Mutating a minibinder against RaiA

The target was the ribosome-associated translation inhibitor RaiA from a Rhodothermales bacterium.

Target sequence: MHIQITARHFHASDRLHEYARKKLQRLERFYDGITGIEVILTKEGQPTTNSVEMNASVHRQQLVAHAEGQTHEEAVDECVDRLKRQVVKYKDKLREKR

Starting binder, 88 residues: GREELRRRIARIGNSAVEEFSRLARQGEMSRLELIRRARATLTRALERLKEEEGGALSDEDVADAVDAYMSIFLQKLKEIEAAQAAAQ

Co-folded model of the target and the binder:
Amino acid sequence: MHIQITARHFHASDRLHEYARKKLQRLERFYDGITGIEVILTKEGQPTTNSVEMNASVHRQQLVAHAEGQTHEEAVDECVDRLKRQVVKYKDKLREKR
Amino acid sequence: GREELRRRIARIGNSAVEEFSRLARQGEMSRLELIRRARATLTRALERLKEEEGGALSDEDVADAVDAYMSIFLQKLKEIEAAQAAAQ
């Protein structure tokens, strides 16, 4: 699985990068049909908002989630949870067709 | 029945995606505001449906539906942004 993490409009610490990477690696162990995940960490707006968007490639489809938080870590947690729910539903649809 | 409920959920979800895609093409609202408003609209409409159906939908069902239609909207938003950048 390929993981790419990009920060926009701020410099993300090594700690934040590692936090996000570890959460995404757990998601891969959950479903190995995920071929790649692109993560965009953003800090923007007035008042300044911490947001995360994740785009997971699953076979021939994209699953996308977005979340905001008091910190990027909080937003990452919520975004992973939202993405995981979509993956579960995708997995269930595949098993029903067999 | 359950098929009618699924159709009502899809109607709400697709309607919101269409409305917010149109707003995105107008270019007058920021990406963050579009996302916030789309999620709020989906959440309110699906929570209202849950109340009307007297327990046929759980809180998890609502959250799952919101996430599914937000995923569709976010994908369309990326396409719209790419098309606007190419036309510049």

Every gain, loss and neutral effect below, like every structure, was computed rather than measured.

The first variant changed binder Lys78 to Leu, which according to the structural model left binding about the same. The lysine, on helix 3, only grazed the target's Glu38, Glu53 and Asn55, and the leucine stayed just as loosely near Glu53 and Asn55. The lysine's charge had apparently contributed little. The starting sequence remained the working design.

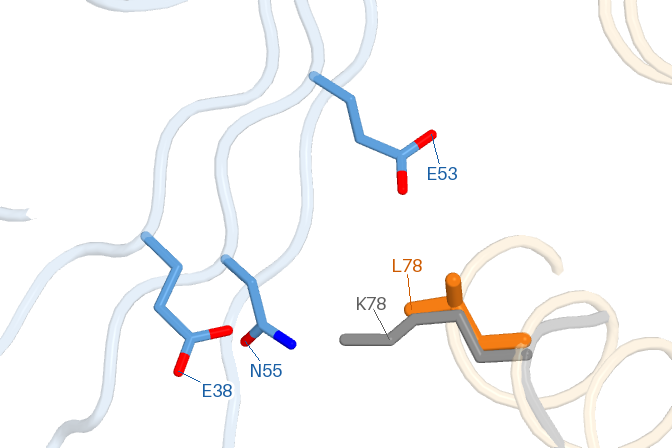
Lys78 to Leu beside target Glu38, Glu53 and Asn55, with the old side chain gray, the new one orange and target residues blue. In every panel, a dashed line is a polar contact in that particular model; only those that persist from model to model count as bonds in the text.

Per the model, Arg36 to Asn together with Ala63 to Asp probably lowered affinity a great deal. Binder Arg36, on helix 2, had hydrogen-bonded to target Thr49 and lain against Glu68 in a salt bridge, while Ala63, on helix 3, only brushed target Arg85. The variant could not be placed reliably on the target. Asparagine lacks arginine's reach and charge, a plausible cause, but the two mutations were not tested separately.

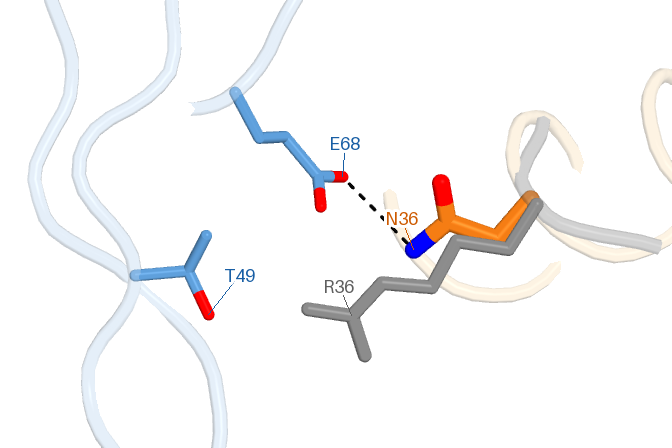
Arg36 to Asn, shown with target Thr49 and Glu68.

With Ile35 to Phe introduced on helix 2, the binder's predicted affinity fell sharply. Isoleucine had rested against target His66, and phenylalanine did too, so the contacts alone did not explain the drop. The larger, rigid ring may have fitted the space less well.

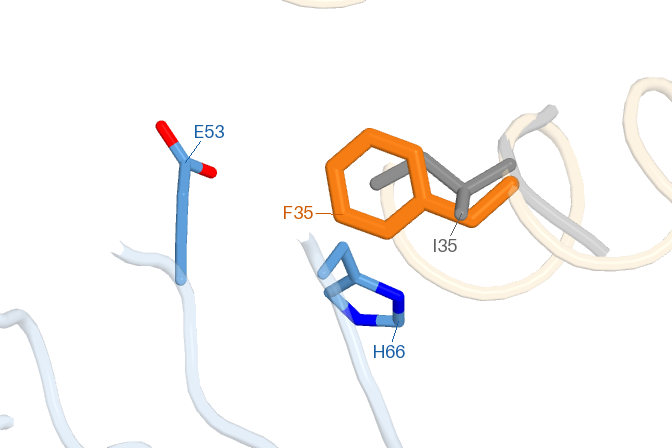
Ile35 to Phe, shown with target Glu53 and His66.

With Leu74 to Glu in place, the binder was predicted to fall far short of the working design. This helix 3 leucine had lain across Val64, Ala65 and His66 on a target strand, and the variant had no dependable bound structure. Glutamate probably paid heavily for bringing a charge into a site suited to a hydrocarbon side chain.

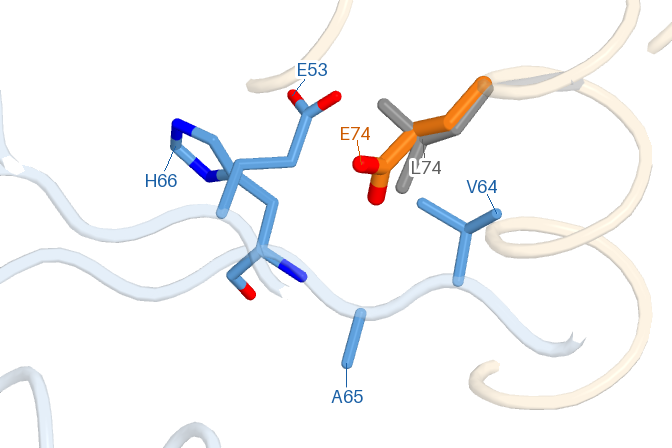
Leu74 to Glu, overlaid on the working design's pose, with target Glu53, Val64, Ala65 and His66.

For Leu74 to Val, the computed result was much weaker binding, again without a trustworthy placement. Valine kept the position nonpolar, so hydrophobicity alone was evidently not enough. It is shorter than leucine and branches next to the backbone, so it likely could not cover the same stretch of target strand, and it is also less comfortable in a helix.

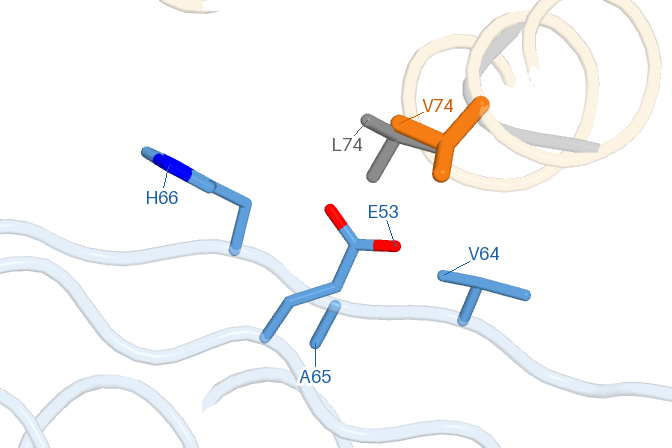
Leu74 to Val, overlaid on the working design's pose, with target Glu53, Val64, Ala65 and His66.

My reading of the prediction was that Arg39 to Tyr weakened binding severely. Binder Arg39, on helix 2, had leaned against target Arg82, putting like charges close together. Removing that repulsion might have been expected to help, yet the model found no convincing complex. Arginines can stack their flat charged ends, particularly with acidic residues nearby, so the pairing may have been more useful than it looked.

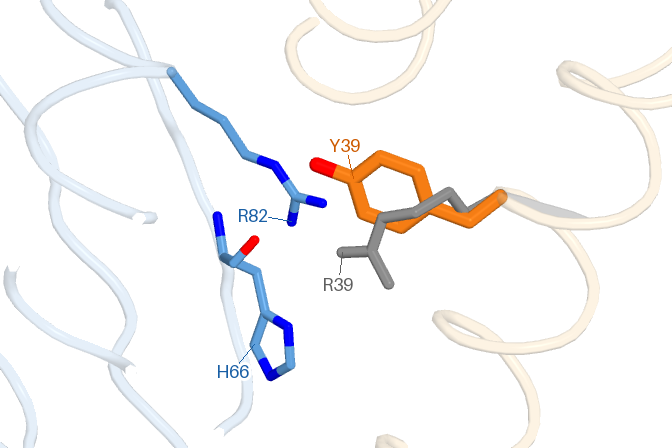
Arg39 to Tyr, overlaid on the working design's pose, with target His66 and Arg82.

According to the structural model, Leu32 to Asp combined with Arg39 to Gln greatly decreased binding. Binder Leu32, on helix 2, had sat against target Thr49 and Glu68, and Arg39 against target Arg82. No reliable arrangement emerged for the variant. Aspartate would have put a negative charge near Glu68, and glutamine would have altered the arginine pairing, so either or both could have been responsible.

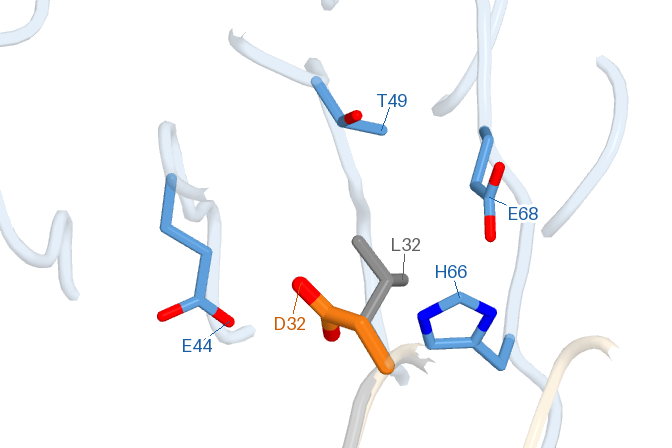
Leu32 to Asp, overlaid on the working design's pose, with target Glu44, Thr49, His66 and Glu68.

Per the model, Ile35 to Gln probably cost the binder much of its affinity. Where isoleucine had given target His66 a compact nonpolar surface, the polar, flexible glutamine left the binding mode uncertain. Taken with the phenylalanine result, this suggested that position 35 depended on both shape and hydrophobic character.

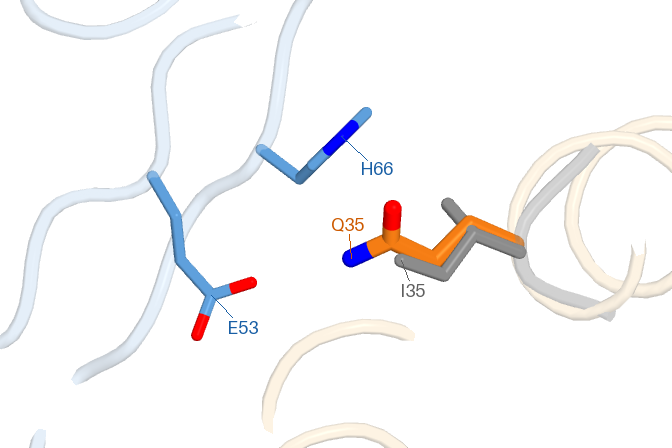
Ile35 to Gln, overlaid on the working design's pose, with target Glu53 and His66.

With Leu32 to Ser introduced, predicted affinity fell clearly. Leucine's contact with target Thr49 and Glu68 gave way to faint contact with Glu44, Gly45 and Glu68. Binder Arg36 also lost its hydrogen bond to Thr49, although binder Ser71 gained contact with target Val64. Leucine's bulk probably both filled this spot and helped keep the neighboring arginine in register.

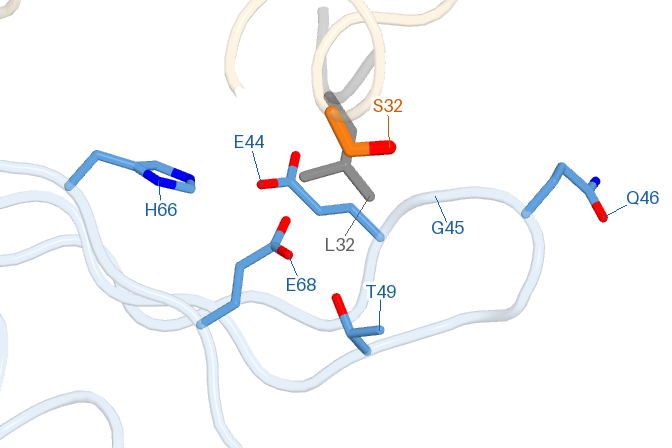
Leu32 to Ser, shown with target Glu44, Gly45, Gln46, Thr49, His66 and Glu68.

With Arg39 to Ile in place, the modelled binder badly underperformed the working design and had no well-defined position on the target. Neither an aromatic nor a branched aliphatic side chain had now substituted for the arginine beside target Arg82. Its length, flexibility or charged end may have mattered, but the contacts did not reveal which.

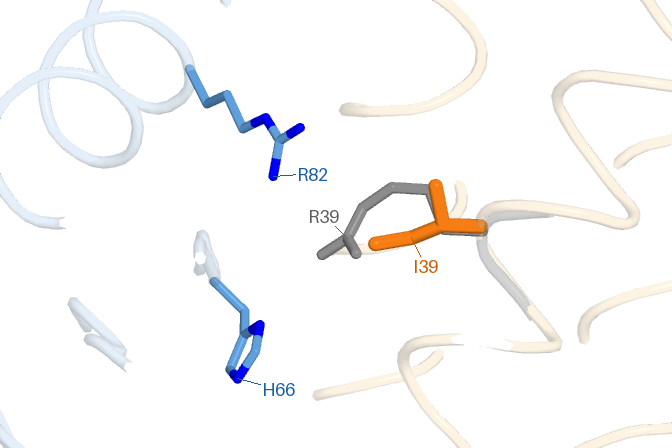
Arg39 to Ile, overlaid on the working design's pose, with target His66 and Arg82.

For Asp64 to Asn, computed binding was essentially unaltered. This helix 3 aspartate had formed salt bridges with target Arg85 and Lys89. Asparagine gave those up but still lay against Lys89, and binder Ser71 picked up contact with target Val64. The bridges seemed dispensable, perhaps because water competes well for such charges. The working design stayed as it was.

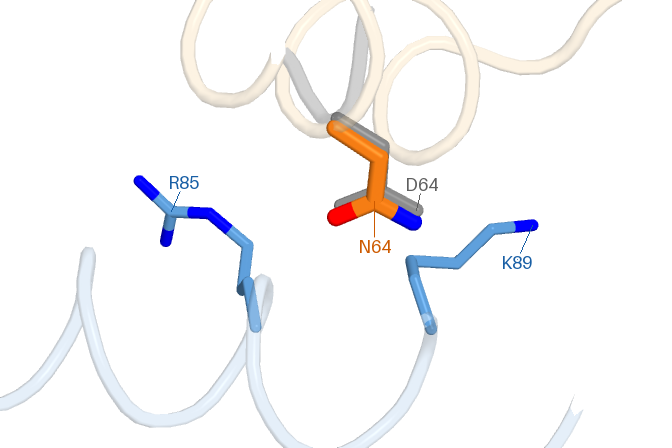
Asp64 to Asn, shown with target Arg85 and Lys89.

I read the prediction for Lys78 to Arg as stronger binding. Where the binder's lysine had hardly reached the target, arginine formed salt bridges with Glu38 and Glu53 and settled against Asn55. The charge was the same, so the gain likely came from arginine's longer reach and broad guanidinium group, which could engage both acidic strand residues. This variant became the working design.

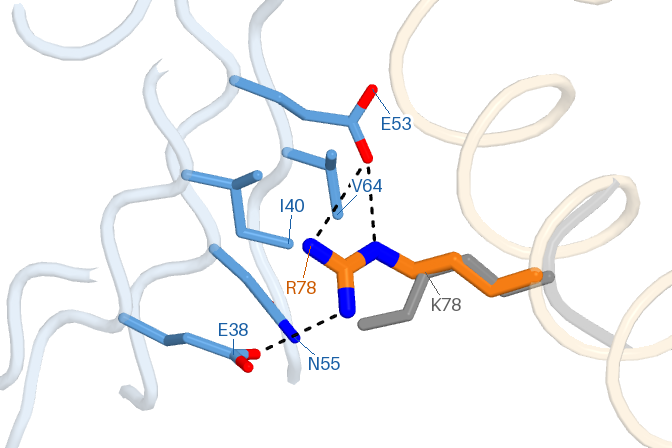
Lys78 to Arg, shown with target Glu38, Ile40, Glu53, Asn55 and Val64.

According to the structural model, Leu74 to Phe decreased binding by a wide margin. The ring still met target Val64 and His66, but exchanged Ala65 for Glu53. Binder Gln75 lost its packing against target Gln62 and Val64, and binder Leu32 lost contact with target Glu68, while binder Asp67 gained contact with target Gln86. The ring appeared to push the interface out of alignment. With charged, smaller and larger replacements all faring poorly, the site seemed closely fitted to leucine.

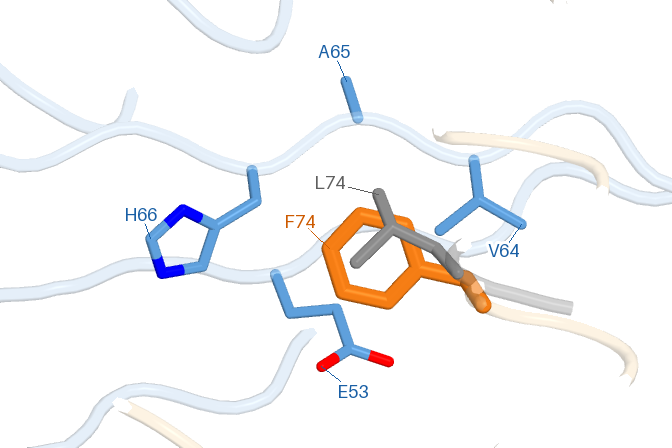
Leu74 to Phe, shown with target Glu53, Val64, Ala65 and His66.

Per the model, Ala63 to Leu along with Asp64 to Thr probably did little to affinity. On the binder's helix 3, leucine made real contact with target Arg85, which alanine had only skimmed. Threonine kept the contact with target Lys89 but lost aspartate's salt bridge to Arg85. The effects may have cancelled, or both may have been small. Neither mutation was kept from this variant.

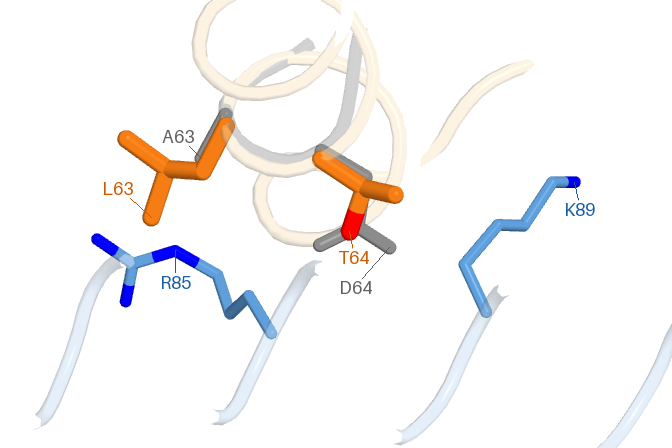
Asp64 to Thr and Ala63 to Leu, shown with target Arg85 and Lys89.

With Glu60 to Leu and Ala63 to Leu introduced, predicted affinity went down. Binder Glu60, also on helix 3, had made no consistent target contact, and both leucines merely brushed target Arg85. The contacts offered no clear explanation. Losing a negative charge near that basic target helix might have hurt, but the pair did not isolate it.

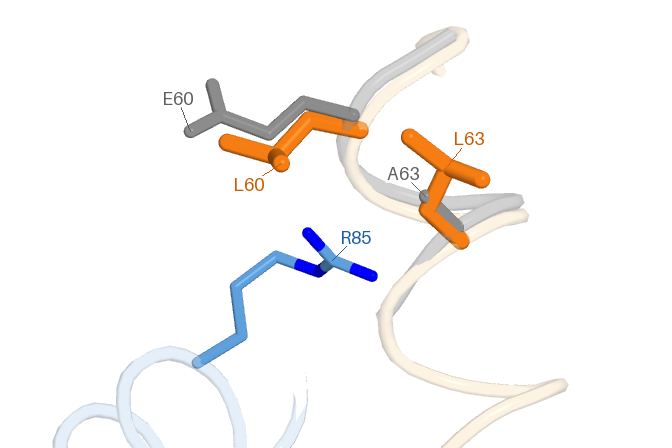
Ala63 to Leu and Glu60 to Leu, shown with target Arg85.

With Asp64 to Thr and Ala68 to Val in place, the binder was predicted to outperform the working design. Threonine gave up the salt bridge to target Arg85 but nestled against both Arg85 and Lys89. Valine, a turn further along helix 3, reached Lys89, where alanine had made no lasting contact. Elsewhere, binder Ala63 closed in on Arg85, and new salt bridges joined binder Glu60 to Arg85 and binder Arg6, on helix 1, to target Glu96.

Arginine and lysine have long hydrocarbon stems, and the small branched side chains probably fitted well against them. Thr64 had appeared earlier in a neutral pair, which hinted at a role for Val68, but neither was tested alone. Both were carried into the working design.

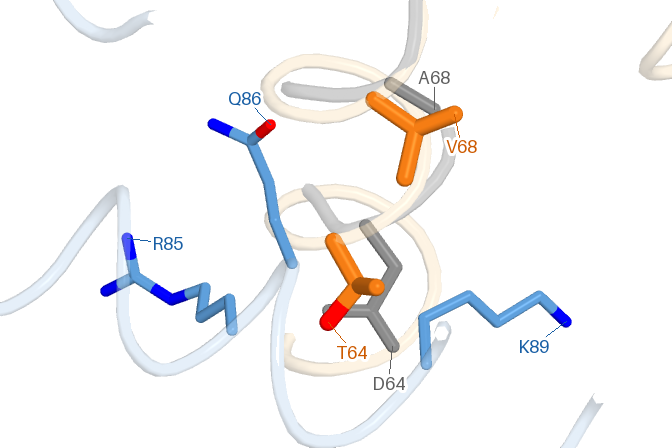
Asp64 to Thr and Ala68 to Val, shown with target Arg85, Gln86 and Lys89.

For Asp67 to Gln with Arg78 to Leu, computed binding was far weaker, and the complex could not be modelled with confidence. Binder Asp67 had formed salt bridges with target Arg82 and Arg85 while resting against Arg82 and Gln86. Binder Arg78 had bridged target Glu38 and Glu53. The variant removed complementary charges at both sites. The earlier results at position 78 suggested that leucine forfeited arginine's advantage, but Asp67's share of the loss remained unknown.

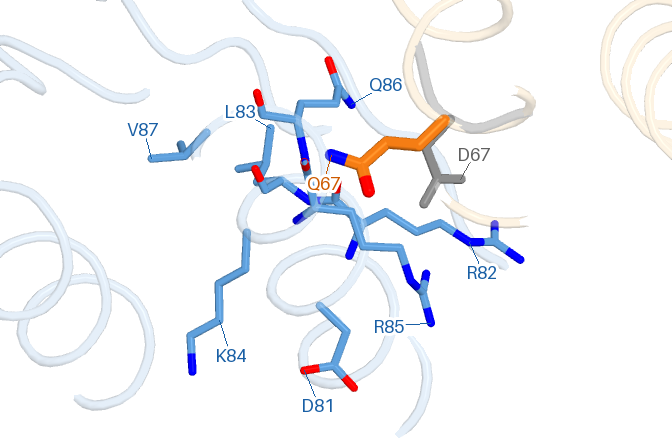
Asp67 to Gln, overlaid on the working design's pose, with target Asp81, Arg82, Leu83, Lys84, Arg85, Gln86 and Val87.

The best design overall carried Asp64 to Thr, Ala68 to Val and Lys78 to Arg. It was predicted to bind far better than the starting binder, with a confidently modelled interface.

Final sequence: GREELRRRIARIGNSAVEEFSRLARQGEMSRLELIRRARATLTRALERLKEEEGGALSDEDVATAVDVYMSIFLQKLREIEAAQAAAQ

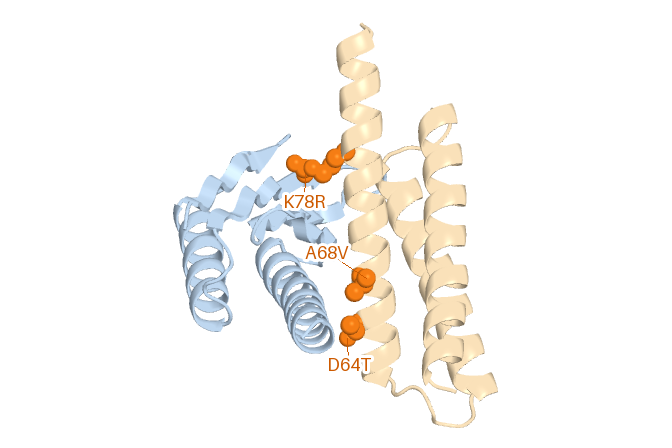
The final complex, with the target pale blue, the binder pale orange and the side chains that differ from the start as orange spheres.

For this target, the predictions favored a closely fitted nonpolar center, with binder Leu74 across target Val64, Ala65 and His66, Ile35 against His66, and Leu32 by Thr49 and Glu68. They also favored Arg78 reaching target Glu38 and Glu53, and keeping Arg39 beside target Arg82 despite the shared charge. Along the target's basic helix, the preferred combination was Thr64 and Val68 against Arg85 and Lys89, with acidic Glu60 and Asp67 retained. The evidence for those positions, and for Arg36 at target Thr49 and Glu68, came from paired mutations. Binder Arg31 paired with target Glu53, and binder Ser71 and Gln75 hydrogen-bonded to the target strand's backbone, but none of these was varied.

The predictions argued against aromatic or polar replacements at binder positions 35 and 74, against shortening Leu32 or Leu74, and against trading the interface arginines for neutral side chains.